The starting design is a 65-residue minibinder whose three helices rest against an SRPBCC domain-containing protein from Streptomyces. All structures and outcomes here come from computation, and none has been measured.

Target sequence: MSDAIPHGTSETRDGGVHLLHFELRLPHPVIRTWAAVATPEGLPTWLAAADVLEPRIGGAVALHWLNADAEGRHTVAEGTVTAWDMERVAEYTVGVHGRIRFHLERCGADGTAGTTLRFTNELRGTDELRLDNLAGWHHHFELLAAALEGRPMTGADWDAWTPDRWEQLRSQYAAVEYGGHSGPAGD

Starting design: SSLYFDLDDDEFFDKFDELYEELYELYSKAPNSSLYAYFFSTGGFSPHVLEDLEYYIEKIKEEME

Structure prediction before any mutation:
Amino acid sequence: MSDAIPHGTSETRDGGVHLLHFELRLPHPVIRTWAAVATPEGLPTWLAAADVLEPRIGGAVALHWLNADAEGRHTVAEGTVTAWDMERVAEYTVGVHGRIRFHLERCGADGTAGTTLRFTNELRGTDELRLDNLAGWHHHFELLAAALEGRPMTGADWDAWTPDRWEQLRSQYAAVEYGGHSGPAGD
Amino acid sequence: SSLYFDLDDDEFFDKFDELYEELYELYSKAPNSSLYAYFFSTGGFSPHVLEDLEYYIEKIKEEME
């Protein structure tokens, strides 16, 4: 079905600190969505391998991205778990990727069929890095939606990864900065 | 080499921004290179990120020749 991800937004504060925001309405229960964002089994289906994930505040976290550049290099990030509330909040603060926060709430009339995921990434860098990361998170959230619908990324999928979709998204985010678009598609 | 391991946080991010902008400037002149499209699209780097940025800057300069 639709894997369309609403465009994220950002705000920039003193010192080149950017706050990136996404809100996803996922037609999957919180327990399944939590497994995708907060476990070593779930994270590699859409984001990165969790070589270490100690699920508690102050625990160690070590991620490595499964796609590689033309020379076989992989992005890695290490740090700590900075917030943890089972089935509600998982937050990892890691390297130059900064603070990565997933906040889950039940949604739907009876609160059992879906999940609202509110995502925040706080990081330092240039305006270009801000746009690069908006596009990067948008693409990974498309993969998350697909994984929750039964289409997880596999090793072969990561091996075949290309930047093509990211480039399309990056262009869209850059155009919003200069275009007349007033908000997310759902407004 | 670990020429960058002595940096405090502000020095690190000043250098990070400097190298990131230089790489992006080169990318804007050579938009067909997949090397740095990959680099930007992953949103992150190894623990040796400043050296990684320098590596990609050098590789893109070689492509532009």

Helix 1 lays aromatic side chains against target Val96, Arg124, Glu128 and Leu129. Helix 2 meets target Asp132, Trp161 and Trp166, the following loop pairs with target Val76, and helix 3 faces a charged target loop bearing Asp69, Glu71 and Arg73. Each binder mutant is compared with the template, the best design so far.

## Mutant 1

Binder Tyr20 touches target Glu128 and Leu129 and hydrogen-bonds to Asp132. Binder Phe40 lies against target Asp132 and Trp166, and binder Phe45 contacts target Val76 and Val96. What does p.Tyr20Phe + p.Phe40Tyr + p.Phe45Tyr do?

Result: Predicted affinity falls sharply, and no reliable binding arrangement emerges. Losing the hydroxyl that bonds to target Asp132 may matter, but so may either added hydroxyl.

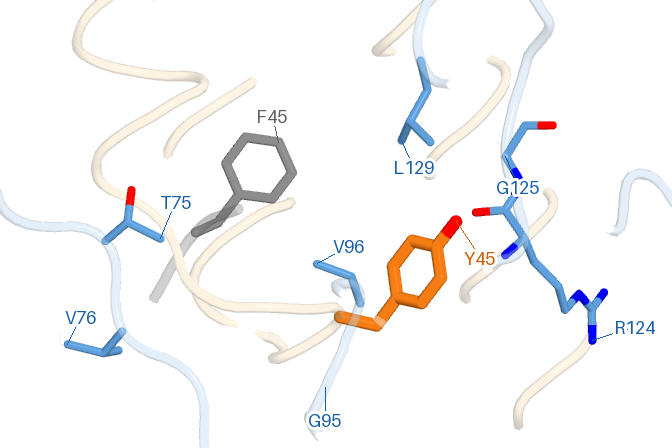
Binder p.Phe45Tyr is overlaid on the template's pose near target Val76, Val96 and Leu129, with the old side chain gray, the new one orange and target residues blue. Each close-up shows one of several predicted models, with close polar atoms joined by dashes; a bond that most other predictions lack is treated as absent in the text.

## Mutant 2

Binder Asp17, in helix 1, rests on target Gly125 and Thr126. How does the bulkier p.Asp17Tyr fare?

Result: The mutant is expected to be a weaker binder. Tyrosine keeps both contacts and hydrogen-bonds to target Arg124, while binder Pro47 leaves target Val76. Removing a negative charge near the arginine may cost more than the new bond returns.

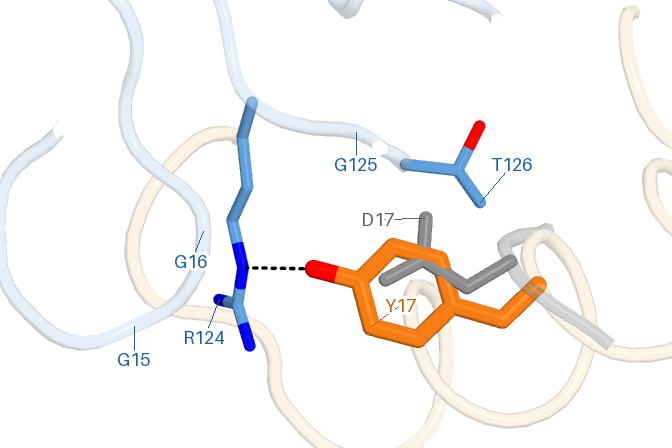
Binder p.Asp17Tyr is shown with target Arg124, Gly125 and Thr126.

## Mutant 3

In the binder's loop, Phe45 pairs its backbone with target Val76 and sets its ring on Val96. What follows from p.Phe45Ser?

Result: Predicted binding is improved, and this mutant becomes the template. Serine hydrogen-bonds to the backbone of target His74 and Val76, and binder Ser46 now pairs with that valine's backbone. These polar links appear to outweigh the lost packing.

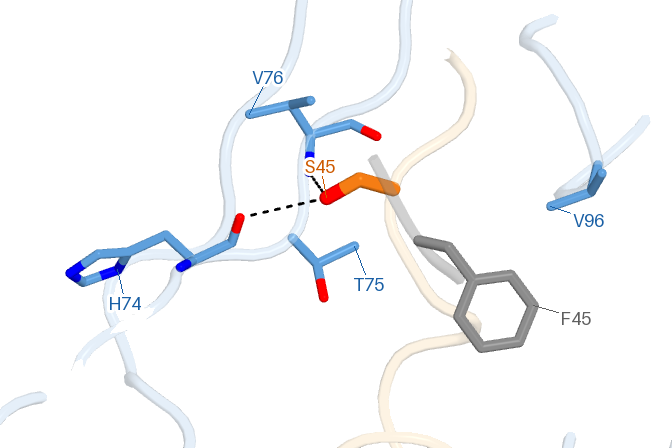
Binder p.Phe45Ser is shown with target His74, Val76 and Val96.

## Mutant 4

Along helix 1, binder Phe13 touches target Arg124; binder Tyr20 meets target Glu128, Leu129 and Asp132; and binder Tyr24 reaches target Glu128 and Arg170. What is the effect of p.Phe13Trp + p.Tyr20Lys + p.Tyr24Trp?

Result: The combination is strongly disfavored by the calculation, which cannot place the binder with confidence. The larger rings may crowd the interface, or lysine may be a poor replacement for aromatic packing.

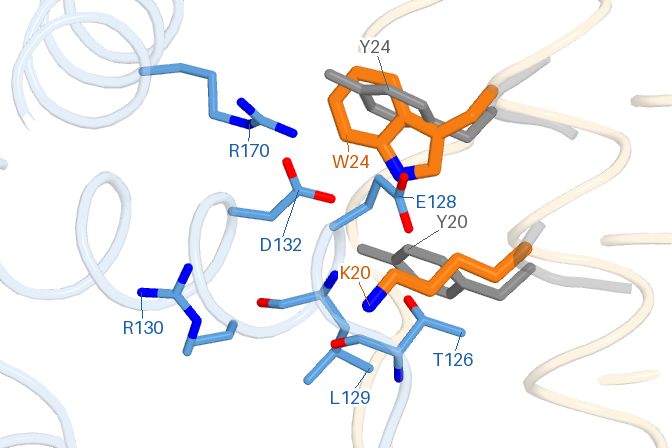
Binder p.Tyr24Trp and p.Tyr20Lys are overlaid on the template's pose near target Glu128, Asp132 and Arg170.

## Mutant 5

Binder Ser45 bonds to the backbone of target His74 and Val76. In helix 3, Tyr55 leans on target Glu71 and Arg73, and binder Tyr56 hydrogen-bonds to target Asp69. How does p.Ser45Val + p.Tyr55His + p.Tyr56Leu compare?

Result: Predicted affinity falls. Valine pairs with the backbone of target Val76 and touches Val96 and His97, but histidine only grazes the charged loop and leucine finds no lasting partner. A looser helix 3 is a plausible cause, though no substitution is isolated.

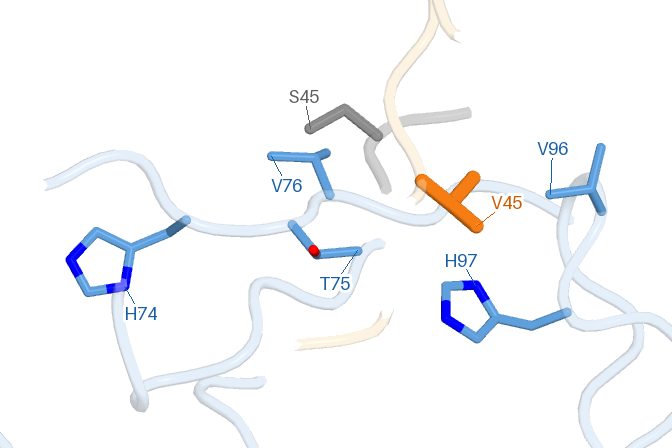
Binder p.Ser45Val is shown with target Val76, Val96 and His97.

## Mutant 6

Binder Ser41, in helix 2, sits against target Trp161 and Trp166. Does removing its hydroxyl with p.Ser41Ala matter?

Result: The substitution is predicted to be neutral, and the template keeps serine. Alanine touches both tryptophans, suggesting that a small side chain suffices.

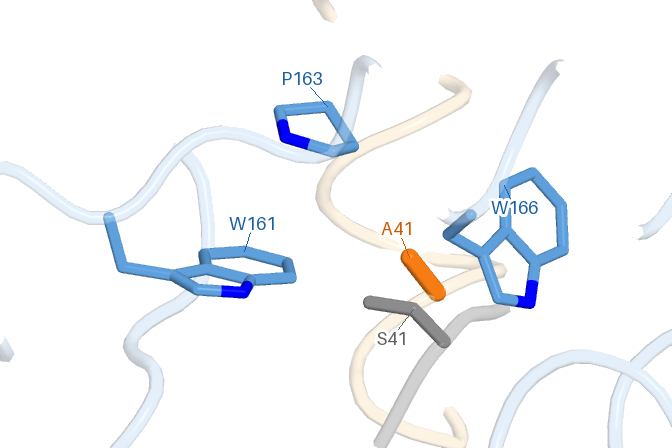
Binder p.Ser41Ala is shown with target Trp161, Pro163 and Trp166.

## Mutant 7

Binder Phe40, also in helix 2, contacts target Asp132 and Trp166. What happens when p.Phe40Lys puts a positive charge there?

Result: Predicted binding is greatly reduced. Lysine touches the same residues without forming a salt bridge, the binder shifts, and its Tyr38 loses target Asn67 and Ala68. Partly burying an unpaired charge may be the penalty.

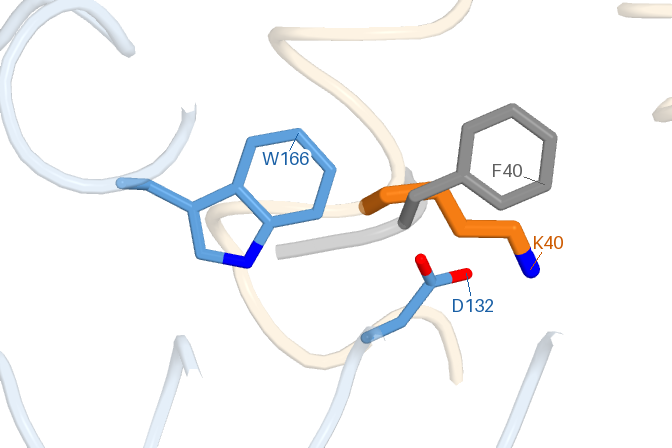
Binder p.Phe40Lys is shown with target Asp132 and Trp166.

## Mutant 8

Binder Tyr20 engages target Glu128, Leu129 and Asp132; binder Leu35, in helix 2, just brushes target Ala70; and binder Tyr56 bonds to target Asp69. What does p.Tyr20Trp + p.Leu35Arg + p.Tyr56Val bring?

Result: This mutant is expected to be a much weaker binder, and its placement is uncertain. Both lost tyrosines bonded to target aspartates, which may explain the drop, although the arginine could contribute.

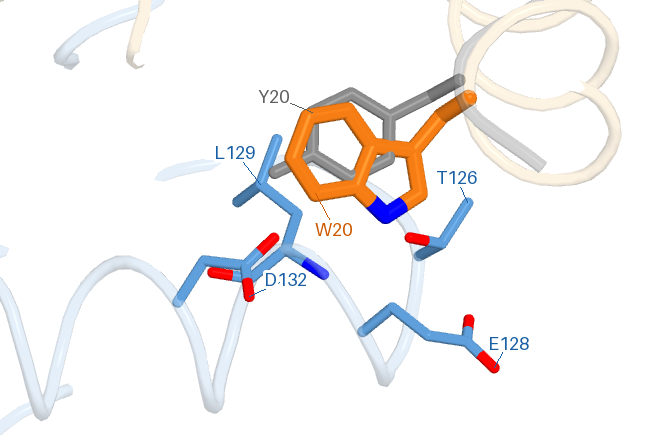
Binder p.Tyr20Trp is overlaid on the template's pose near target Glu128, Leu129 and Asp132.

## Mutant 9

The ring of binder Phe40 lies against target Asp132 and Trp166. What if p.Phe40Ala leaves only a methyl group?

Result: Predicted affinity rises, and Ala40 joins Ser45 in the template. Alanine retains both contacts, and binder Tyr36 now hydrogen-bonds to target Asp132, although binder Tyr24 loses its bond to target Arg170. A small, uncharged residue probably makes room for Tyr36.

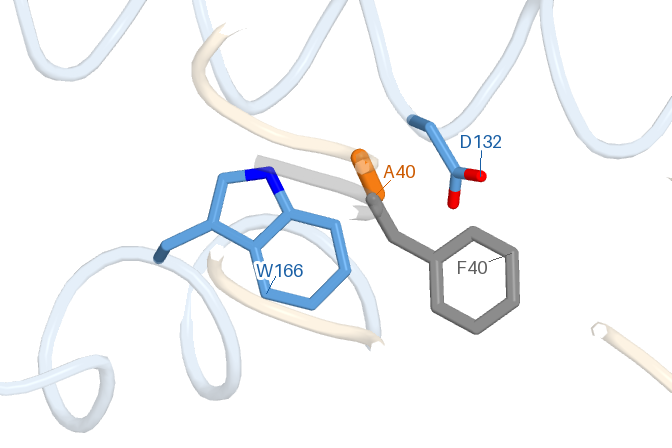
Binder p.Phe40Ala is shown with target Asp132 and Trp166.

## Mutant 10

Binder Asp52, in helix 3, forms a salt bridge with target Arg73. How does the nonpolar p.Asp52Ile fare?

Result: Predicted binding is essentially unchanged, so the template stands. Isoleucine packs against the arginine, and binder Tyr56 gains a bond to the backbone of target Ala70. Together these may offset the lost bridge.

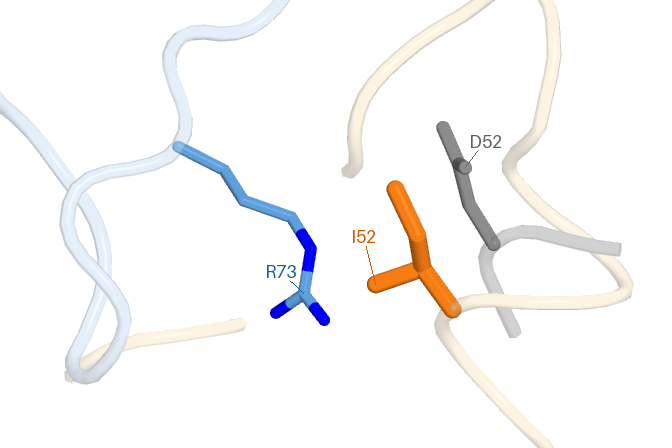
Binder p.Asp52Ile is shown with target Arg73.

## Mutant 11

Binder Tyr38, in helix 2, bonds to the backbone of target Asn67 and Thr75 and also touches Ala68, Asp69 and Trp161. What comes of p.Tyr38Gln?

Result: Predicted affinity holds about level, and the substitution is not kept. Glutamine simply rests on target Ala70. The contacts do not explain why the exchange costs so little.

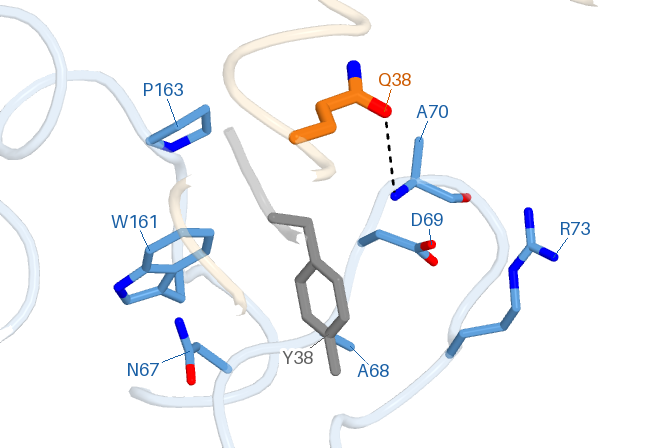
Binder p.Tyr38Gln is shown with target Asn67, Ala70 and Trp161.

## Mutant 12

Binder Ser46, in the loop, pairs with target Val76 through its backbone and bonds to the backbone of target Glu78 through its hydroxyl. What does p.Ser46Ala change?

Result: The substitution is predicted to be deleterious. The backbone pairing survives, so the missing bond to target Glu78 is the likely cause.

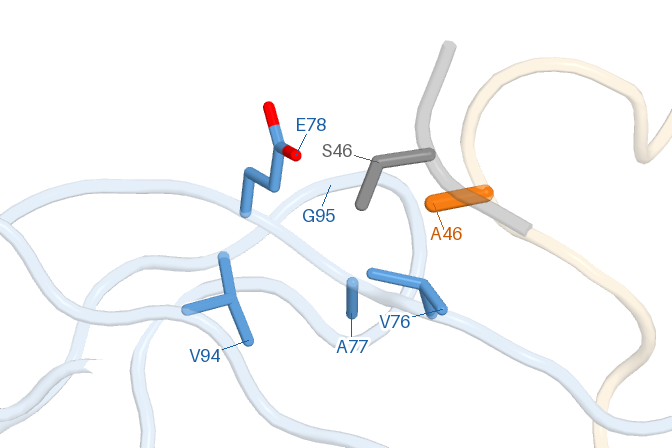
Binder p.Ser46Ala is shown with target Val76, Ala77 and Glu78.

## Mutant 13

Binder Tyr38 lies along the target loop around Asn67, binder Ser45 bonds to target Val76, and binder Asp52 bridges to target Arg73. How does p.Tyr38Gln + p.Ser45Phe + p.Asp52Ile compare?

Result: The combination is favored by the calculation, and all three substitutions enter the template. Glutamine bonds to the backbone of target Ala70, and isoleucine leans on target Arg73. Phenylalanine pairs with the backbone of target Val76 and nestles against Val96, His97 and Leu129.

The substitutions at 38 and 52 are each neutral alone, which points toward Phe45, yet serine is preferred there in mutant 3. The ring's value may depend on its surroundings, now including binder Ala40, so the credit belongs to the combination.

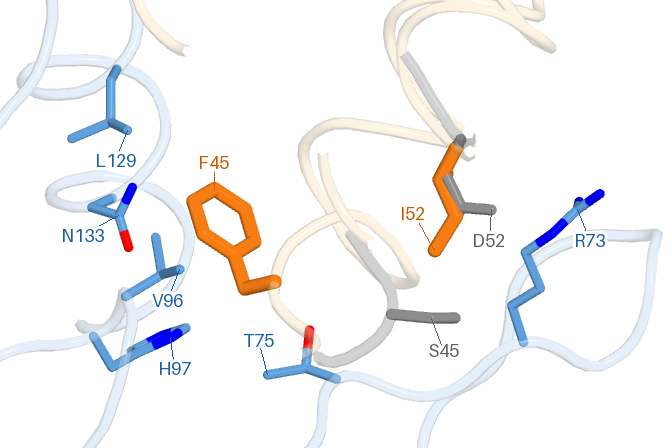
Binder p.Ser45Phe and p.Asp52Ile are shown near target Arg73, Val96, His97 and Leu129, with the old binder overlaid on the new pose.

## Mutant 14

Binder Tyr56 touches and hydrogen-bonds to target Asp69. How does the charged loop receive p.Tyr56Lys?

Result: Predicted affinity falls steeply. Lysine forms salt bridges with target Asp69 and Glu71 but also approaches the positive Arg73. The binder shifts, and its Ser41 and Thr42 lose contacts with that loop. Repulsion and displacement probably outweigh the bridges.

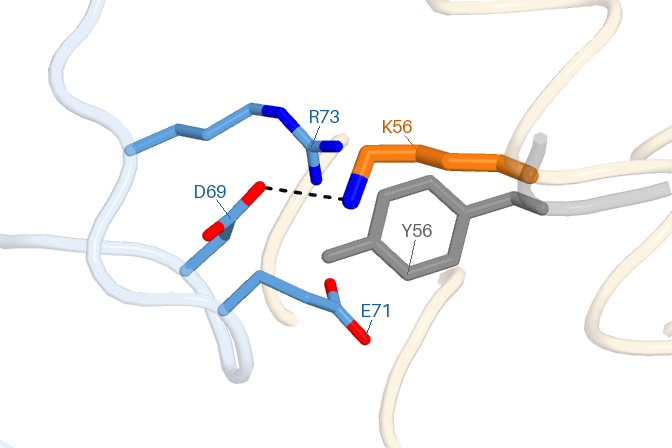
Binder p.Tyr56Lys is shown with target Asp69, Glu71 and Arg73.

## Mutant 15

Binder Glu21, in helix 1, touches target Thr126. Does reversing its charge with p.Glu21Lys make a difference?

Result: The swap is predicted to be neutral, and glutamate stays. Lysine makes the same contact, suggesting that charge matters little here.

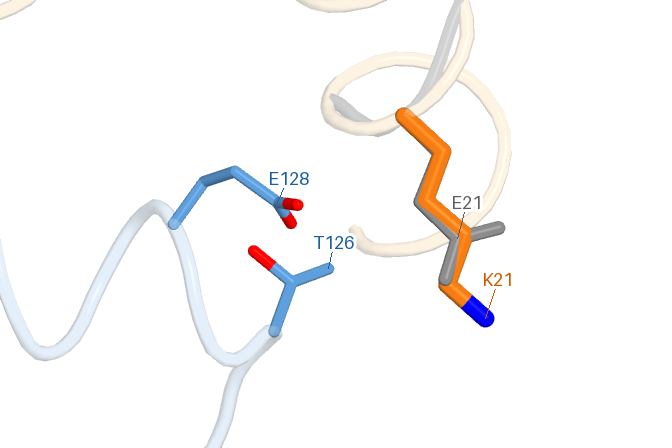
Binder p.Glu21Lys is shown with target Thr126 and Glu128.

## What this target wants

The best design is mutant 13, which differs from the start by p.Tyr38Gln + p.Phe40Ala + p.Asp52Ile. It is expected to be a much stronger binder than the start, and its interface is modelled with confidence.

Final design: SSLYFDLDDDEFFDKFDELYEELYELYSKAPNSSLYAQFASTGGFSPHVLEILEYYIEKIKEEME

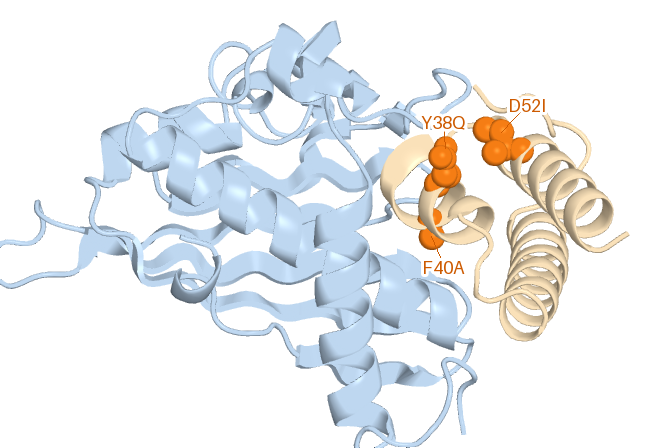
The final complex shows the target in pale blue and the binder in pale orange, with side chains that differ from the start as orange spheres.

The predictions favor an aromatic face on binder helix 1, with Phe12, Phe13, Phe16, Tyr20 and Tyr24 covering target Val96, Arg124, Glu128 and Leu129, though none of these rings is tested alone. On helix 2 they favor small, uncharged residues at 40 and 41, with Tyr36 reaching target Asp132. In the binder's loop they favor serine at 46 and, in the final context, phenylalanine at 45. On helix 3 they favor keeping Tyr56, and perhaps Tyr55, against the target's charged loop. Binder positions 21, 38 and 52 tolerate the alternatives tried.

The calculations argue against lysine at binder position 40 or 56, tyrosine at 17 and alanine at 46. They also suggest caution with binder Tyr20, since every combination that replaces it has far lower predicted affinity.